The target is a DUF930 domain-containing protein from Pseudomonadota, or possibly one domain of it.

Target sequence: MSRRFMMAVGLGFLLAPAASAAPLEDTLAKMSPEFRAHQVCILRGLTAVRQEPALRKADRMKTSIFRPAVVEGTKLTASGGAVRAAGHWYALSFTCDLSGDWKKATSFSFVLGREIPQGDWERLGLWR

Starting design, a 63-residue minibinder: DEEEDEEETESSLRILFQDLLDMFNEFQNSSGGSPEGKPIAEELLKQLKILMSAFKKLLSKQQ

Computed backbone of the complex, before any changes:
């Protein structure tokens, strides 16, 4: 029993971590921490905002269009962000809490703002 | 479902890749060629390569 368990530990190294590792999480772990934090919060944010009927087709999110997002400890705060849904951009304020390794968002809350007029998109670096 | 997990991963990688690509293009259109901008452009390219490698592995798995 115990001798088989020790040999199985070596096999478990080959089977469990590599086979169960999510390609997305592994990819995020390779990214620099600041980019990782923004990217993790964008993915969680897109899922969260899709609960709003107007944002059901949300497919892009920016953290820093009107003001730079701030990362302090494990919290990303975006007071000047934006989200695109169905070809329209909307102002978005949000707070995103991160796990200690910044690979996952542990919470996300947002306030949907006004639609951003198309005449402002170029100045803000927004694309259709 | 396992099939849904792979589709979700692909969608997430595509979203992240497009976000960094947009950021890179915007940077290049504004001042990416300046001495101050060069390190930023190089960092963005590193992140894009990481995402591209992950996306390529996912596509080869789908055949």
């Amino acid at each position: 029993m115990s001798r088989r368990f020790m040999m199985a530990v070596g096999l478990g190294f080959l089977l469990a971590p590599a086979a169960s590792a999510a390609p997305l999480e592994d990819t995020l772990a390779k990214m620099s921490p600041e980019f990782r934090a923004h990217q993790v919060c964008i993915l969680r944010g897109l899922t969260a905002v899709r609960q709003e009927p107007a944002l059901r087709k949300a497919d892009r999110m920016k953290t820093s269009i009107f003001r730079p997002a701030v990362v302090e400890g494990t919290k990303l705060t975006a007071s000047g962000g934006a989200v695109r849904a169905a070809g329209h951009w909307y102002a978005l304020s949000f707070t995103c809490d991160l796990s200690g390794d910044w690979k996952k968002a542990t919470s996300f809350s947002f306030v949907l703002g006004r639609e951003i007029p198309q005449g402002d998109w170029e100045r803000l670096g927004l694309w259709r | 479902d396992e099939e849904e997990d792979e589709e979700e991963t692909e969608s997430s990688l595509r979203i992240l890749f497009q976000d960094l690509l947009d950021m890179f293009n915007e940077f290049q259109n504004s001042s990416g060629g300046s001495p101050e901008g060069k390190p930023i452009a190089e960092e963005l390219l590193k992140q894009l390569k990481i995402l591209m490698s992950a996306f390529k592995k996912l596509l080869s798995k789908q055949q």

All structures and binding verdicts here are computed, and none has been checked by experiment.

The binder meets the target with two helices. On the first, Ser12, Leu13, Ile15, Leu16 and Leu20 cover a patch formed by target Leu24, Thr27, Phe35, Gln39, Leu43 and Leu46. Binder Asp19 and Asp22 form salt bridges with target Lys62 and Arg60, respectively. The second helix, from Glu43 to Ala54, lies against target Thr27, Lys30, Met31, Ser32 and Phe35.

## Design 1

Aspartate 19 to leucine with alanine 54 to leucine gives a predicted verdict of impaired binder. No reliable pose emerges. Leucine cannot replace Asp19's salt bridge to target Lys62 or its hydrogen bond to Gln39, and Leu54 may crowd target Thr27. Either could be responsible.

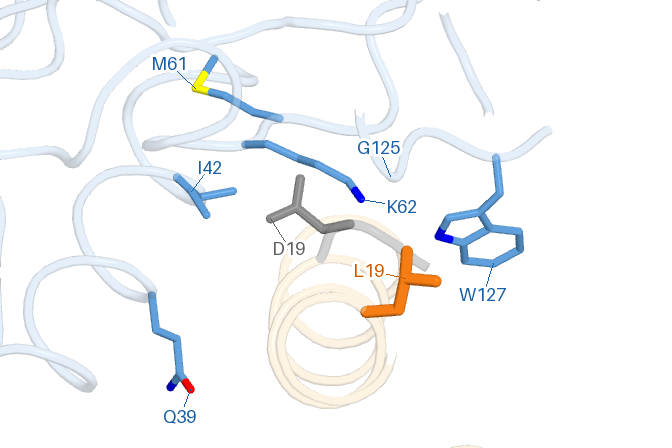
Aspartate 19 to leucine near target Gln39 and Lys62, with the old side chain gray, the new one orange and target residues blue. The close-ups each come from a single predicted structure, whose polar contacts are dashed; some don't hold up in repeat predictions, and the text doesn't count them.

## Design 2

With leucine 16 to arginine and glutamine 47 to arginine, the binder likely ranks below the running best. Its placement becomes uncertain. Leu16 rests on target Gln39 and Leu43, and Gln47 on Met31 and Phe35, so both substitutions bring long, charged side chains to largely nonpolar surfaces.

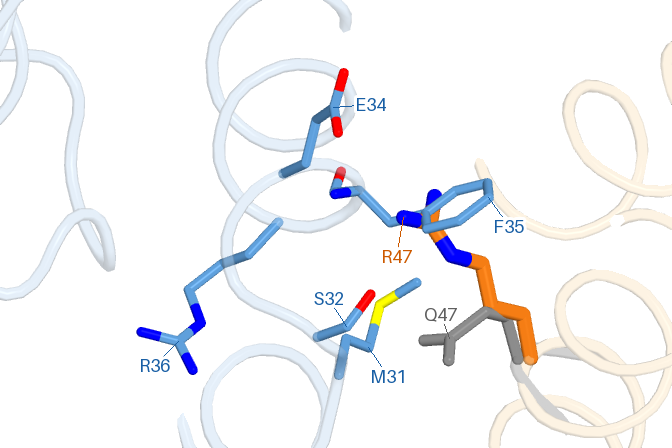
Glutamine 47 to arginine, overlaid on the earlier pose, near target Met31, Ser32 and Phe35.

## Design 3

This design carries isoleucine 15 to tryptophan and asparagine 29 to tryptophan, and is predicted to underperform the running best. It finds no dependable pose. Asn29 has no stable target contact to lose, while Ile15 fits against target Leu43 and Leu46, where a large ring may lack room.

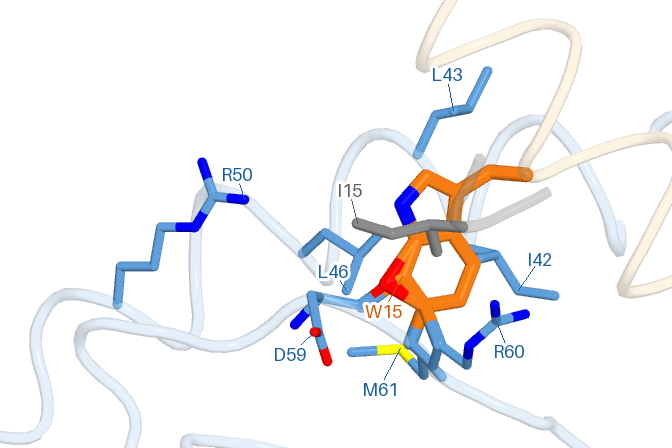
Isoleucine 15 to tryptophan near target Leu43 and Leu46.

## Design 4

Were the binder to take on serine 12 to lysine, the expected result would be little change in binding. Lysine touches target Leu24 and Leu43 just as serine does, perhaps through its hydrocarbon stem. Ser12 stays.

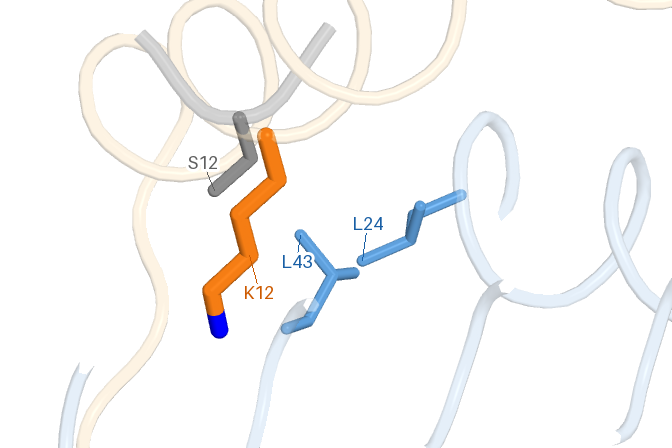
Serine 12 to lysine beside target Leu24 and Leu43.

## Design 5

When introduced into this binder, aspartate 22 to tyrosine impairs predicted binding, leaving no trustworthy pose. Asp22 pairs with target Arg60 and leans on Trp127. A bulky, neutral ring seems a poor replacement beside this basic patch.

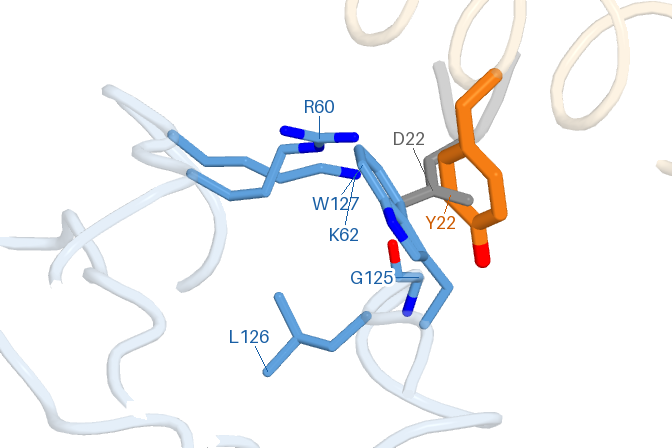
Aspartate 22 to tyrosine near target Arg60, Lys62 and Trp127.

## Design 6

For leucine 13 to glycine with leucine 51 to phenylalanine, the computed verdict is a weaker binder, with no settled pose. Glycine removes the side chain covering target Leu24 and Thr27 and tends to loosen helices. Leu51 only grazes target Thr27 and Met31, and phenylalanine's separate effect is unknown.

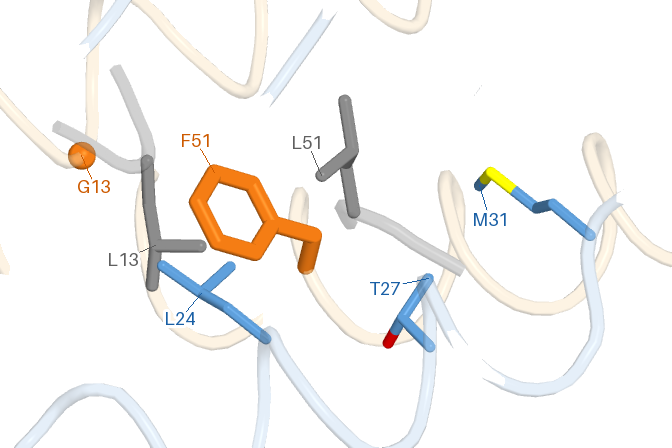
Leucine 51 to phenylalanine and leucine 13 to glycine near target Leu24, Thr27 and Met31.

## Design 7

With aspartate 22 to glutamine and glutamine 47 to histidine, the binder likely ranks alongside the running best. His47 preserves the packing on target Met31 and Phe35 and the hydrogen bond to the Ser32 backbone. Gln22 gives up the salt bridge to target Arg60, but binder Gln18 now hydrogen-bonds there, possibly compensating. Binder Asp19 loses its bond to target Gln39, and Leu44 leaves Phe35. Neither substitution is kept.

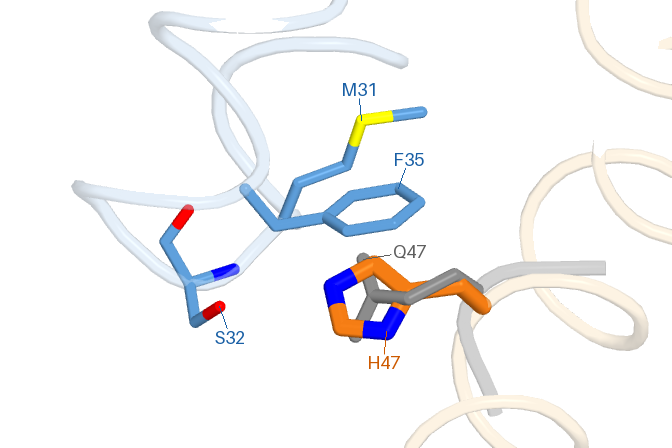
Glutamine 47 to histidine beside target Met31, Ser32 and Phe35.

## Design 8

Carrying leucine 16 to valine, the binder is predicted to outperform the running best by a wide margin. Valine retains target Gln39 and Leu43 and adds Met31. Binder Leu20 also reaches Met31, Asp19 packs against target Gln39, and Gln47 gains a hydrogen bond to target Ser32. The shorter side chain may let both helices seat more snugly, outweighing Asp22's lost salt bridge to target Arg60. This becomes the running best.

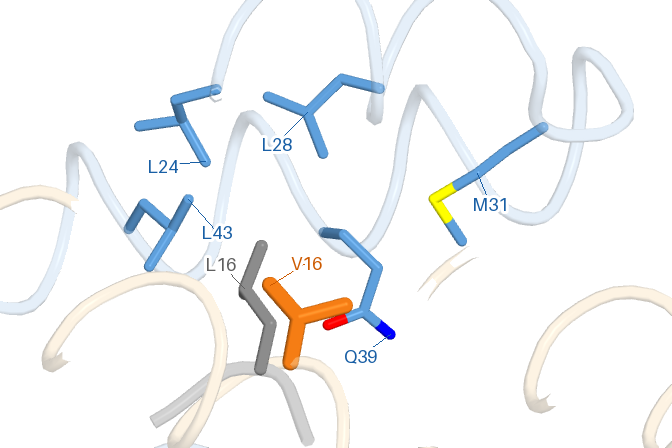
Leucine 16 to valine among target Met31, Gln39 and Leu43.

## Design 9

Were the binder to take on glutamate 26 to leucine and asparagine 29 to arginine, predicted binding would improve. Arg29 is long enough to hydrogen-bond to the backbone of target Glu122, a contact asparagine lacks. Leu26, like the glutamate, only brushes target Leu124 and Gly125, now also skimming Arg123. Binder Asp22 gains packing on target Lys62. The credit cannot be divided, and both substitutions carry forward.

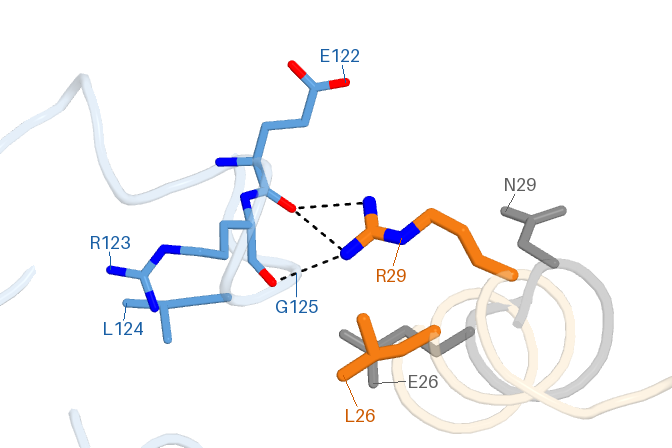
Glutamate 26 to leucine and asparagine 29 to arginine beside target Glu122, Arg123, Leu124 and Gly125.

## Design 10

Introduced together, glutamine 18 to leucine, aspartate 19 to alanine and leucine 51 to glutamate severely impair predicted binding. No convincing pose remains. Gln18's contact with target Trp127 is altered, Ala19 cannot bond to target Gln39 or Lys62 through its side chain, and Glu51 puts charge where leucine now packs on target Thr27 and Met31.

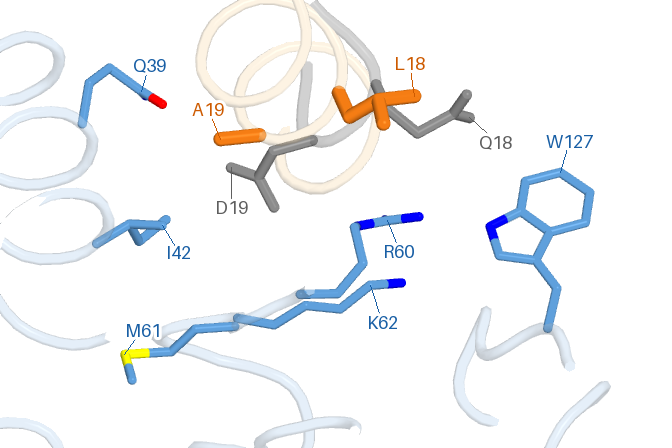
Aspartate 19 to alanine and glutamine 18 to leucine near target Gln39, Lys62 and Trp127.

## Design 11

Aspartate 22 to histidine receives a predicted verdict of impaired binder. In the running best, Asp22 forms a salt bridge with target Lys62 and a hydrogen bond with Trp127. Histidine trades these for a bond to the target Gly125 backbone, while still touching Trp127. Binder Gln18 gains a bond to target Arg60, but Arg29 loses its bond to Glu122. The missing charge pair may contribute to the decline.

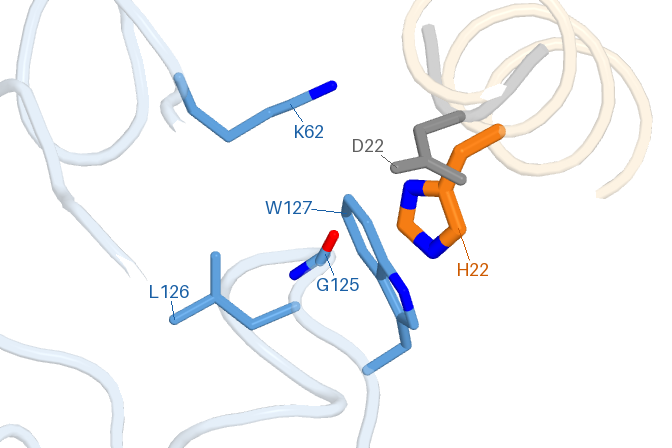
Aspartate 22 to histidine near target Lys62, Gly125 and Trp127.

## Design 12

With alanine 54 to serine, the binder likely ranks below the running best. Serine adds a hydrogen bond to target Thr27, yet binder Leu51 loses its packing on that residue. The new bond apparently does not repay the disturbed nonpolar fit.

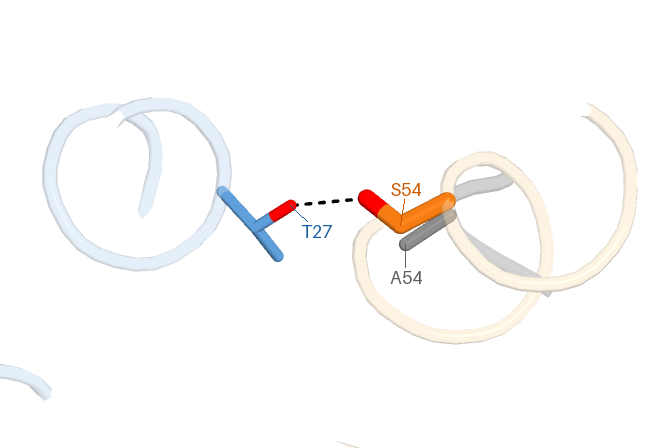
Alanine 54 to serine beside target Thr27.

## Design 13

This design carries valine 16 to threonine and leucine 20 to glutamate, and is expected to bind far more weakly than the running best. Its pose is unresolved. Both substitutions add polarity to the central contact with target Met31, Phe35 and Leu43, where burying a hydroxyl or a charge is probably costly.

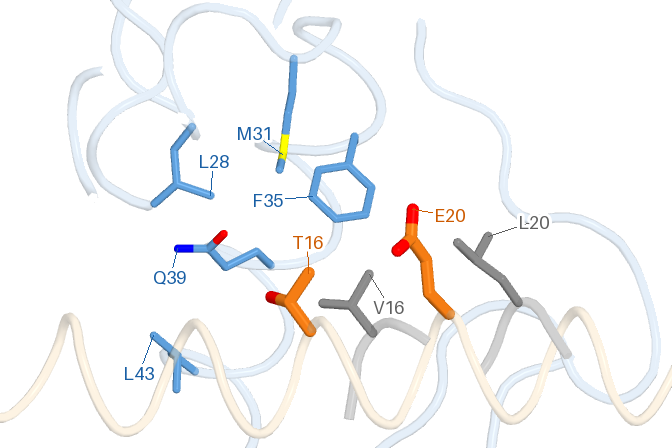
Valine 16 to threonine and leucine 20 to glutamate near target Met31, Phe35 and Leu43.

## Design 14

Were the binder to take on leucine 20 to phenylalanine and aspartate 22 to tryptophan, the result would be a large predicted loss of binding. Both rings reach further, Phe20 adding target Gln39 and Trp22 adding target Arg60 and Trp89. However, the Asp22 salt bridge disappears, binder Val16 leaves target Met31, and Leu51 leaves Thr27. The bulk may be prying the interface open.

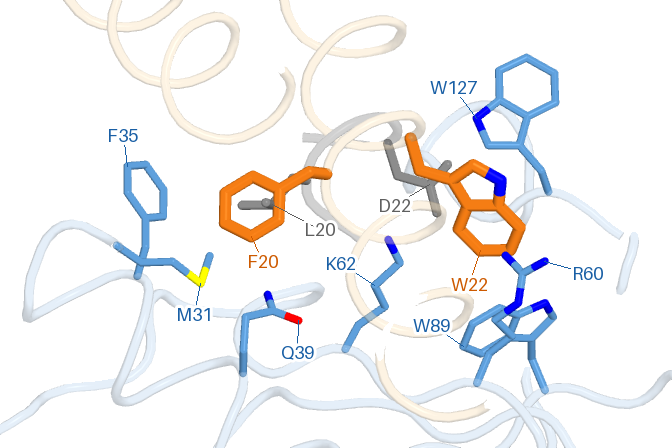
Aspartate 22 to tryptophan and leucine 20 to phenylalanine near target Phe35, Lys62, Trp89 and Trp127.

## Design 15

Introduced together, aspartate 22 to histidine, glutamine 47 to asparagine and alanine 54 to glycine weaken predicted binding. Asn47 keeps both hydrogen bonds to target Ser32, but Gly54 scarcely reaches target Thr27. His22 holds target Lys62 by a hydrogen bond instead of a salt bridge. Binder Leu20 loses target Phe35, and Arg29 loses Glu122. Histidine alone already ranks lower, so the other substitutions' effects are unclear.

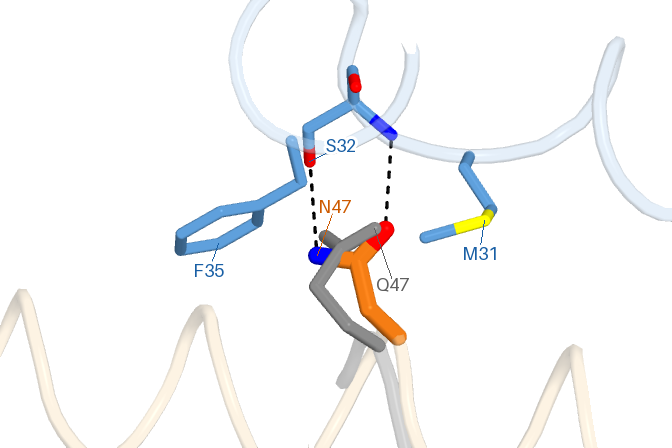
Glutamine 47 to asparagine beside target Met31, Ser32 and Phe35.

## Design 16

For glutamine 18 to aspartate, aspartate 22 to histidine and leucine 51 to isoleucine, the predicted verdict is improved binder. Asp18 keeps contact with target Trp127 and forms a salt bridge with Arg60. His22 retains only Trp127, and Ile51 sits more loosely than leucine against target Thr27 and Met31. Binder Ile15 gains target Arg60, and Asp19 gains target Ile42 and a backbone hydrogen bond to Lys62. Since His22 alone ranks lower, Asp18 plausibly makes the difference by restoring an acid beside the basic patch, though it is never tested alone. All three carry forward.

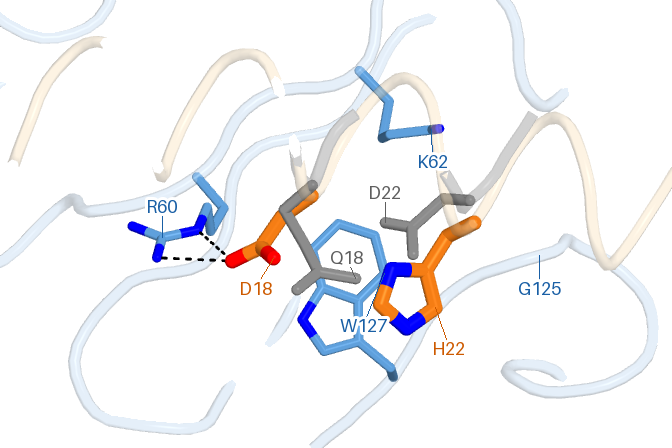
Aspartate 22 to histidine and glutamine 18 to aspartate near target Arg60, Lys62 and Trp127.

## What the target wants

Design 16 is the overall best, with a confidently modelled interface and far better predicted binding than the start. It carries Val16, Asp18, His22, Leu26, Arg29 and Ile51.

Final sequence: DEEEDEEETESSLRIVFDDLLHMFNLFQRSSGGSPEGKPIAEELLKQLKIIMSAFKKLLSKQQ

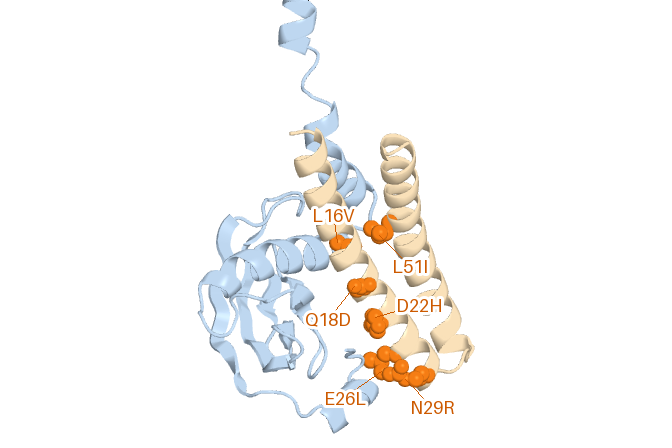
The final complex, with the target pale blue, the binder pale orange and side chains that differ from the start as orange spheres.

The predictions favor compact nonpolar side chains at binder positions 13, 15, 16 and 20, covering target Leu24, Phe35, Leu43 and Leu46. Valine at 16 has the clearest individual support. On the second helix, they favor alanine at 54 against target Thr27, and a residue at 47 that both packs on Phe35 and hydrogen-bonds to Ser32.

Facing target Arg60 and Lys62, they favor acids: Asp19, with a second aspartate at 18 or 22. Leu26 and Arg29 together extend the interface toward target Glu122 through Gly125, while position 12 tolerates serine or lysine.

Designs that add large rings, put polar groups in the nonpolar center or remove Asp19 all fare worse in prediction, although most combine several substitutions. An added contact is no guarantee of better predicted binding when the surrounding fit suffers.